Substitutions in a minibinder against a Pseudomonadota sulfurtransferase

The target is a sulfurtransferase from Pseudomonadota, with the sequence: MTGHFAGDVSPQQAWQRLSDTPDAVLLDVRTKAEWVFVGGPDLGGLGRTVVQIEWQTFPGLARNPAFVEDVRARGVATSRPVYVICRSGVRSRAAAEALAEVGYTTHNVADGFEGQLDAAGHRGVGGWRAAGLPWKQT

The starting minibinder is: DFLERVALKVRKGEPLSKEETELFVEFLQYILASMKEEGESENDKEYKRKKRMLEYYERELKKFQ

Predicted structure:
Amino acid sequence: MTGHFAGDVSPQQAWQRLSDTPDAVLLDVRTKAEWVFVGGPDLGGLGRTVVQIEWQTFPGLARNPAFVEDVRARGVATSRPVYVICRSGVRSRAAAEALAEVGYTTHNVADGFEGQLDAAGHRGVGGWRAAGLPWKQT
Amino acid sequence: DFLERVALKVRKGEPLSKEETELFVEFLQYILASMKEEGESENDKEYKRKKRMLEYYERELKKFQ
Repeated sequence: MTGHFAGDVSPQQAWQRLSDTPDAVLLDVRTKAEWVFVGGPDLGGLGRTVVQIEWQTFPGLARNPAFVEDVRARGVATSRPVYVICRSGVRSRAAAEALAEVGYTTHNVADGFEGQLDAAGHRGVGGWRAAGLPWKQT
Repeated sequence: DFLERVALKVRKGEPLSKEETELFVEFLQYILASMKEEGESENDKEYKRKKRMLEYYERELKKFQ
């Protein structure tokens, strides 16, 4: 298997690549609780849906031991480029690397859905929402 | 399902049951811990807001005891 972790992309780059590549997948690895309480990316304007598979489950916060199997069961073939997103980019990097080990070409969405603090400790310098990209709360 | 019901009640400001409050407290604890692990200061405005919310629901939870 010849998977590859292709590194970080900005939220804007991920959006552009998802827009240009119908087979590409946005994979949200946050907990279901985060989707429900916070909301998440909305690909409806592209006629697509976000694939949601938890890297860590809630409640209990254990690593999802079936993560790779769950991704495959959702129809994400290894031929499809995968853009992985979480809250801030930390969990999604781990998930992207794990998928690369099993044959996927993966990218981490830098700063995630909500963004990270910058070097001075200020929130809001990145992330899907700060980039003005479509998102929704259920 | 249970998560979705709790989220709806929180958005609407409806009272939560004991079990619903326990879930939301656990969620707020998780998020605050994650924010600290990722380097957010306790002086950050969003951290403080979530902390106040956690404290409110912790007080609500004590009322069931």

All structures and outcomes here are computed predictions, and none has been tested by experiment.

The first variant changes M to Q at position 53, in the binder's third helix, where methionine has no steady target contact. Predicted affinity is about level with the parent sequence, the best design so far, which is kept. Glutamine makes no steady contact either, so this position probably lies outside the interface.

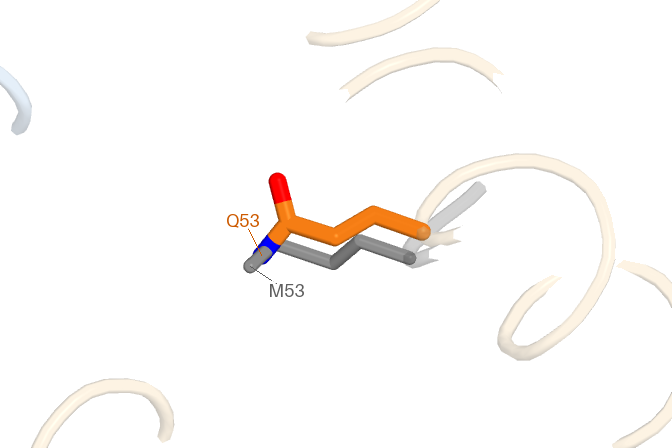
M to Q at position 53, with no target residue close enough to draw; close-ups show old side chains in gray, new ones in orange and target residues in blue. In every panel, a dashed line is a polar contact in that particular model; some don't hold up in repeat predictions, and the text doesn't count them.

Next is E to K at position 38, in helix 2, where glutamate forms a salt bridge with target R87, hydrogen-bonds to S88 and rests against V90. Predicted binding moves downward, and the substitution is dropped. Lysine keeps only the V90 contact, and its positive charge is probably unwelcome beside the arginine.

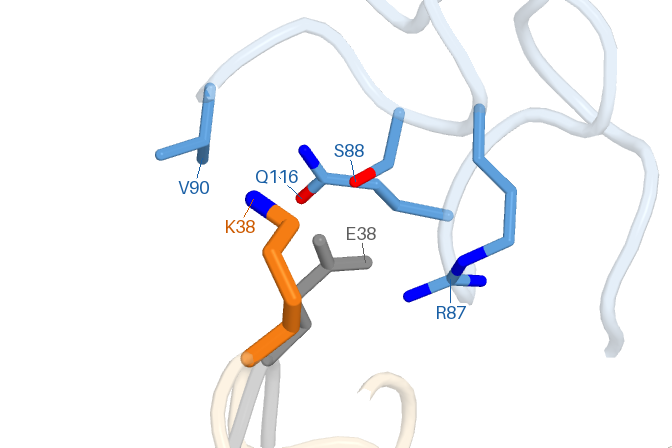
E to K at position 38, with target R87, S88, V90 and Q116.

Another variant pairs F to L at position 24 with E to V at position 26, both in helix 2. F24 lies against target F37, and E26 against F58 and P59. This variant probably binds far less strongly and is discarded. It has no reliable placement on the target, and the two effects cannot be separated.

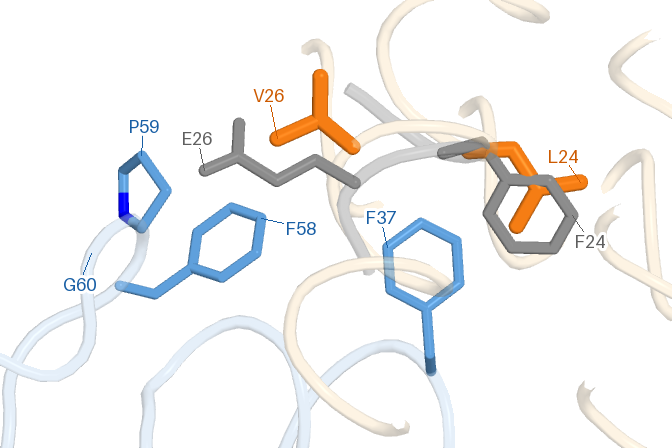
E to V at position 26 and F to L at position 24, with target F37, F58, P59 and G60.

Y to H at position 30 replaces a helix 2 tyrosine that touches target F58 and L61 and hydrogen-bonds to R91. From what the model says, this likely has little effect on binding, so the parent sequence stays. Histidine keeps the F58 and L61 contacts and hydrogen-bonds to T31 instead, while binder E26 gains a bond to the target's G60 backbone. The exchange appears roughly even.

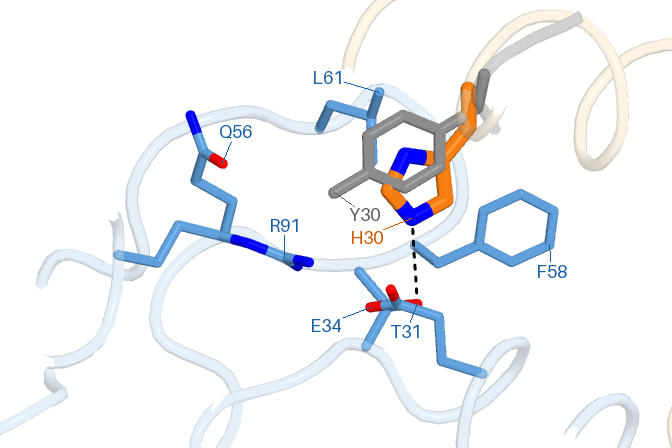
Y to H at position 30, with target T31, E34, Q56, F58, L61 and R91.

F to L at position 24 returns, alongside E to D at position 40. F24 touches target F37, and E40, in a loop, forms salt bridges with R87 and R123. The pair is predicted to leave the binder holding less tightly and is not kept. Both new residues keep the same partners, so the contacts do not explain the decline. Since the pose survives with L24, its earlier loss probably involved V26.

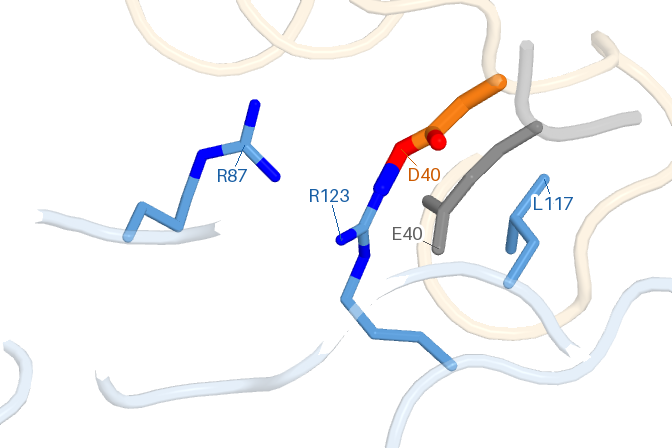
E to D at position 40, with target R87, L117 and R123.

M to L at position 35 alters a helix 2 residue that lies against target R87. Predicted affinity declines, and methionine stays. Leucine touches R123 instead. Binder Y30 gains contact with target E34 and binder S34 bonds to R87, but binder E38 loses V90 and E40 loses its R87 salt bridge. The branched side chain may unsettle this charged patch.

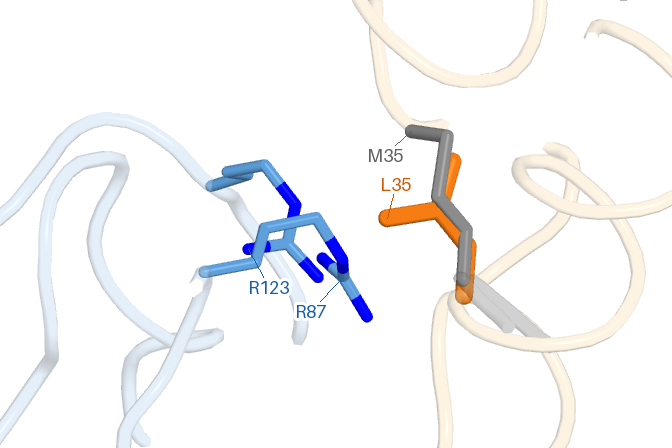
M to L at position 35, with target R87 and R123.

One variant combines, in helix 2, F to I at position 24, E to Y at position 26, F to Y at position 27 and E to Q at position 38. F24 touches target F37; E26 touches F58 and P59; F27 nestles among A33, E34, F37 and F58; and E38 engages R87, S88 and V90. Predicted binding falls steeply, and none is retained. No dependable complex emerges, and no single substitution can be blamed.

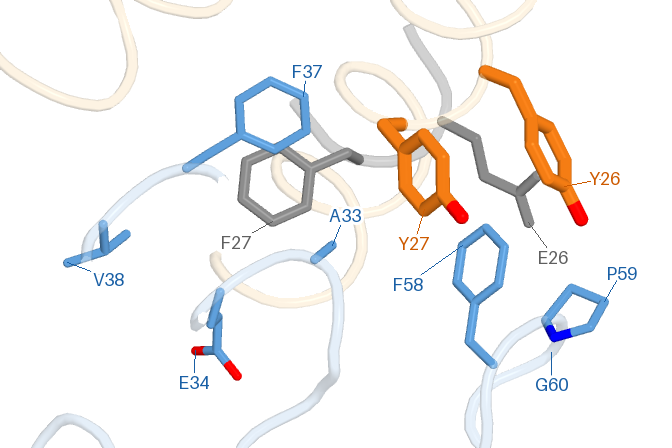
F to Y at position 27 and E to Y at position 26, with target A33, E34, F37, V38, F58, P59 and G60.

In helix 1, V to I at position 6, A to L at position 7 and R to S at position 11 come with Y to E at position 30 in helix 2. V6 touches target F37, A7 touches V36 and F37, R11 hydrogen-bonds to the T138 backbone, and Y30 meets F58, L61 and R91. This variant is expected to bind much less strongly and is set aside. Its position on the target is uncertain, leaving the cause open.

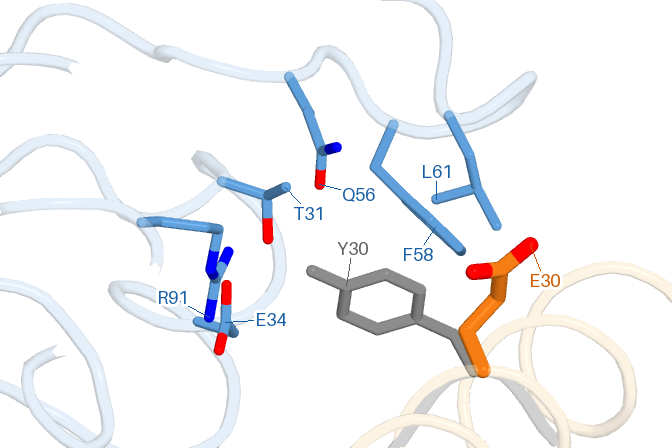
Y to E at position 30, laid onto the earlier design's pose, with target T31, E34, Q56, F58, L61 and R91.

A to L at position 7 is then made alone, replacing the methyl group that sits against target V36 and F37. The model indicates that this likely diminishes binding greatly, and alanine stays. Again no credible pose forms, suggesting too little room for leucine. This substitution could by itself account for the preceding result.

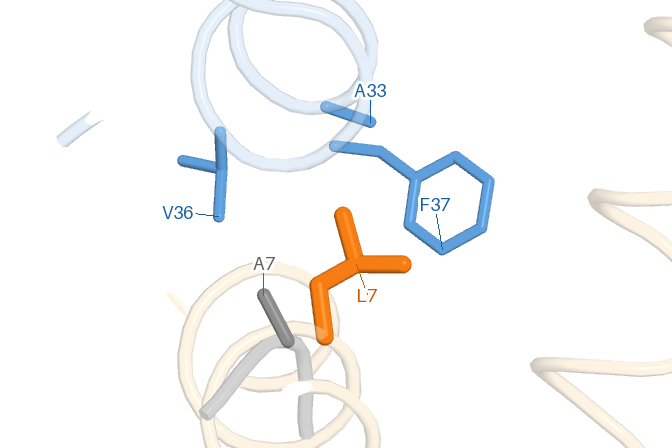
A to L at position 7, with target A33, V36 and F37.

V to T at position 6 accompanies S to V at position 34. Binder V6 touches target F37, while S34, in helix 2, only grazes R87. Together they are predicted to leave the binder holding more tightly, and this becomes the parent sequence. T6 keeps the F37 contact, and V34 brushes L61, R87 and R91. Added nonpolar surface there may help, but neither substitution is tested alone.

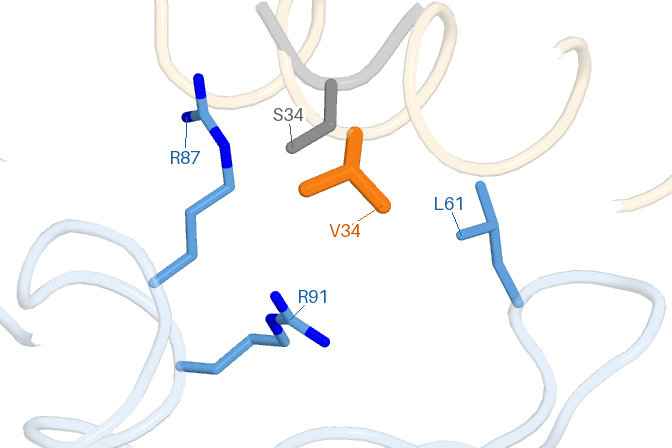
S to V at position 34, with target L61, R87 and R91.

The next variant has L to V at position 3, in helix 1, and M to W at position 35. L3 lies across target K32, A33, V36 and F37, and M35 against R87. Predicted affinity declines sharply, so both are dropped. The binder finds no settled pose. Valine may be too short, tryptophan too bulky, or both.

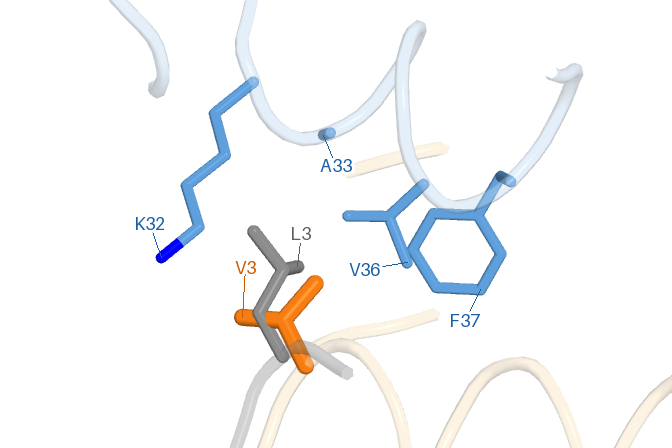
L to V at position 3, with target K32, A33, V36 and F37.

A to M at position 7 revisits the alanine facing target V36 and F37. Computed binding goes down, and the parent sequence stands. Methionine keeps those contacts and adds A33. Binder L8 and V10 gain target V36 and F37 respectively, but L3 leaves both for F58. As with leucine, space seems limiting, though flexible methionine may be accommodated by shifting the helix.

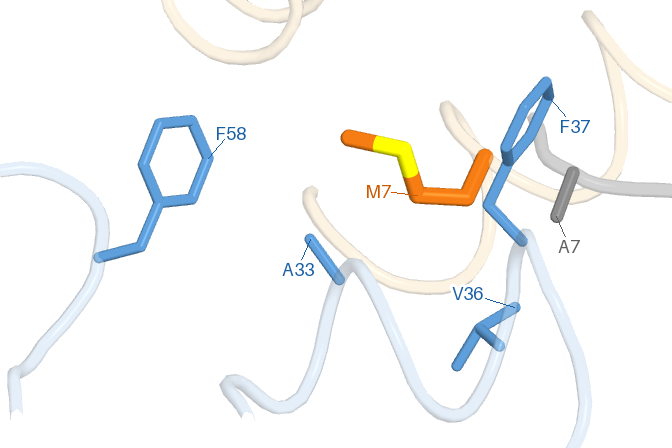
A to M at position 7, with target A33, V36, F37 and F58.

F to M at position 27 replaces the ring seated among target A33, E34, F37 and F58. This variant probably binds far more weakly and is not kept. No trustworthy pose remains, which suggests that a flexible hydrophobic chain cannot stand in for the broad, rigid ring.

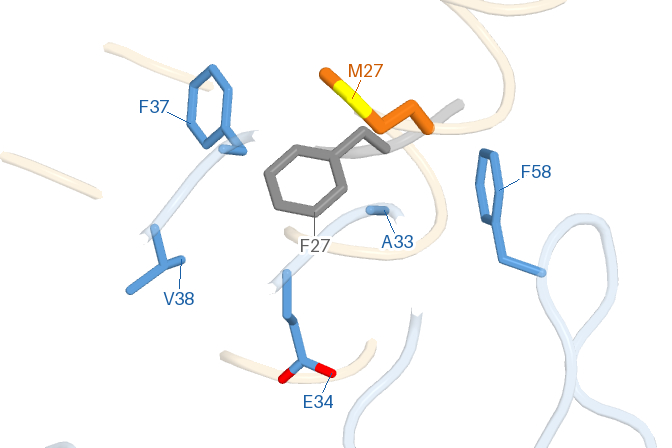
F to M at position 27, with target A33, E34, F37, V38 and F58.

L to M at position 3 changes the leucine covering target K32, A33, V36 and F37. According to the model, this likely enhances binding, and it joins the parent sequence. Methionine keeps those partners and also reaches F58, so its longer, unbranched chain apparently spans more of the hydrophobic patch.

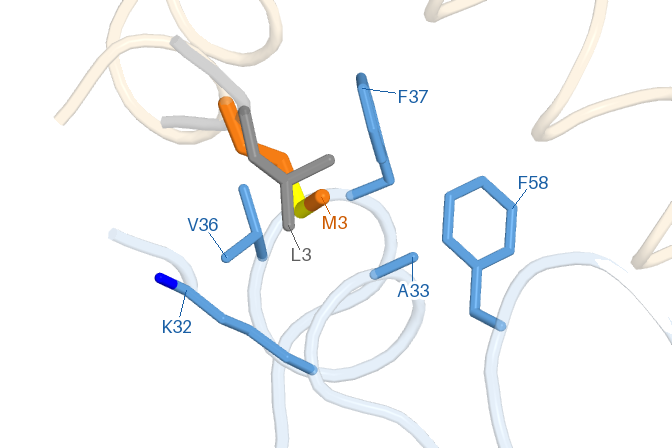
L to M at position 3, with target K32, A33, V36, F37 and F58.

Y to H at position 30 now comes with E to Q at position 37, E to A at position 40 and N to S at position 43. Y30 touches target T31 and F58 through L61; binder E37, in helix 2, skims Q56 and L61; E40 forms a salt bridge with R87; and loop residue N43 has no steady contact. The set is predicted to tighten binding and is carried forward.

H30 hydrogen-bonds to target T31 and the P59 backbone, Q37 bonds to Q56, A40 just grazes L117, and S43 makes no steady contact. Binder V34 settles against L61 and E38 against R87 and S88, while F27 loses target E34 and F58, and E38 loses a salt bridge with R91. The new hydrogen bonds may contribute, but histidine alone was about neutral earlier, and the credit cannot be divided.

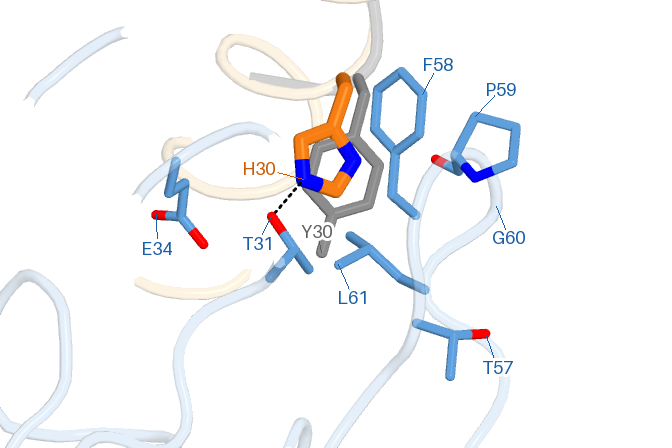
Y to H at position 30, with target T31, E34, T57, F58, P59, G60 and L61.

A further variant makes T to I at position 6, R to S at position 11, H to Y at position 30 and K to V at position 45. T6 touches target F37, R11 meets Q137 and the T138 backbone, H30 bonds to T31 and P59, and K45, in helix 3, lies against H122. Predicted affinity drops far below that of the parent sequence, which is kept.

I6 still touches F37, but S11 and V45 have no steady contact, and Y30 packs without histidine's hydrogen bonds. Binder F27 and E38 regain their lost contacts, while A7, L23 and V34 lose target V36, F37 and L61 respectively. These combined losses plausibly explain the decline.

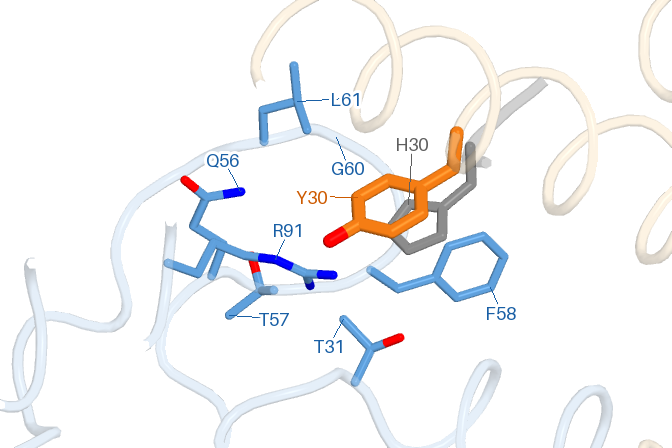
H to Y at position 30, with target T31, Q56, T57, F58, G60, L61 and R91.

The best design carries M3, T6, H30, V34, Q37, A40 and S43, has a confidently modelled interface and is predicted to bind far better than the start: DFMERTALKVRKGEPLSKEETELFVEFLQHILAVMKQEGASESDKEYKRKKRMLEYYERELKKFQ

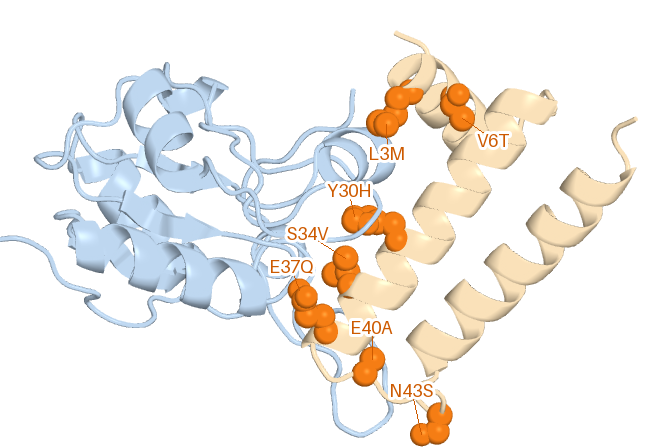
The final complex, with the target pale blue, the binder pale orange and side chains that differ from the start as orange spheres.

The predictions favor close hydrophobic cover of target A33, V36, F37 and F58, with a long, flexible methionine at binder position 3, a small alanine at 7 and phenylalanine at 27, supported by L23 and F24. At the target's R87 and R123, they favor glutamate at binder position 38 with methionine at 35 nearby. Binder E46 also pairs with these arginines, though it is untested, whereas the acid at 40 appears dispensable.

With less certainty, because they are judged mainly in combinations, the predictions favor hydrogen-bonding side chains at binder positions 30 and 37, valine at 34, and keeping R11, E26 and K45. They disfavor bulk at position 7, losing the ring at 27, leucine at 35 and a positive charge at 38.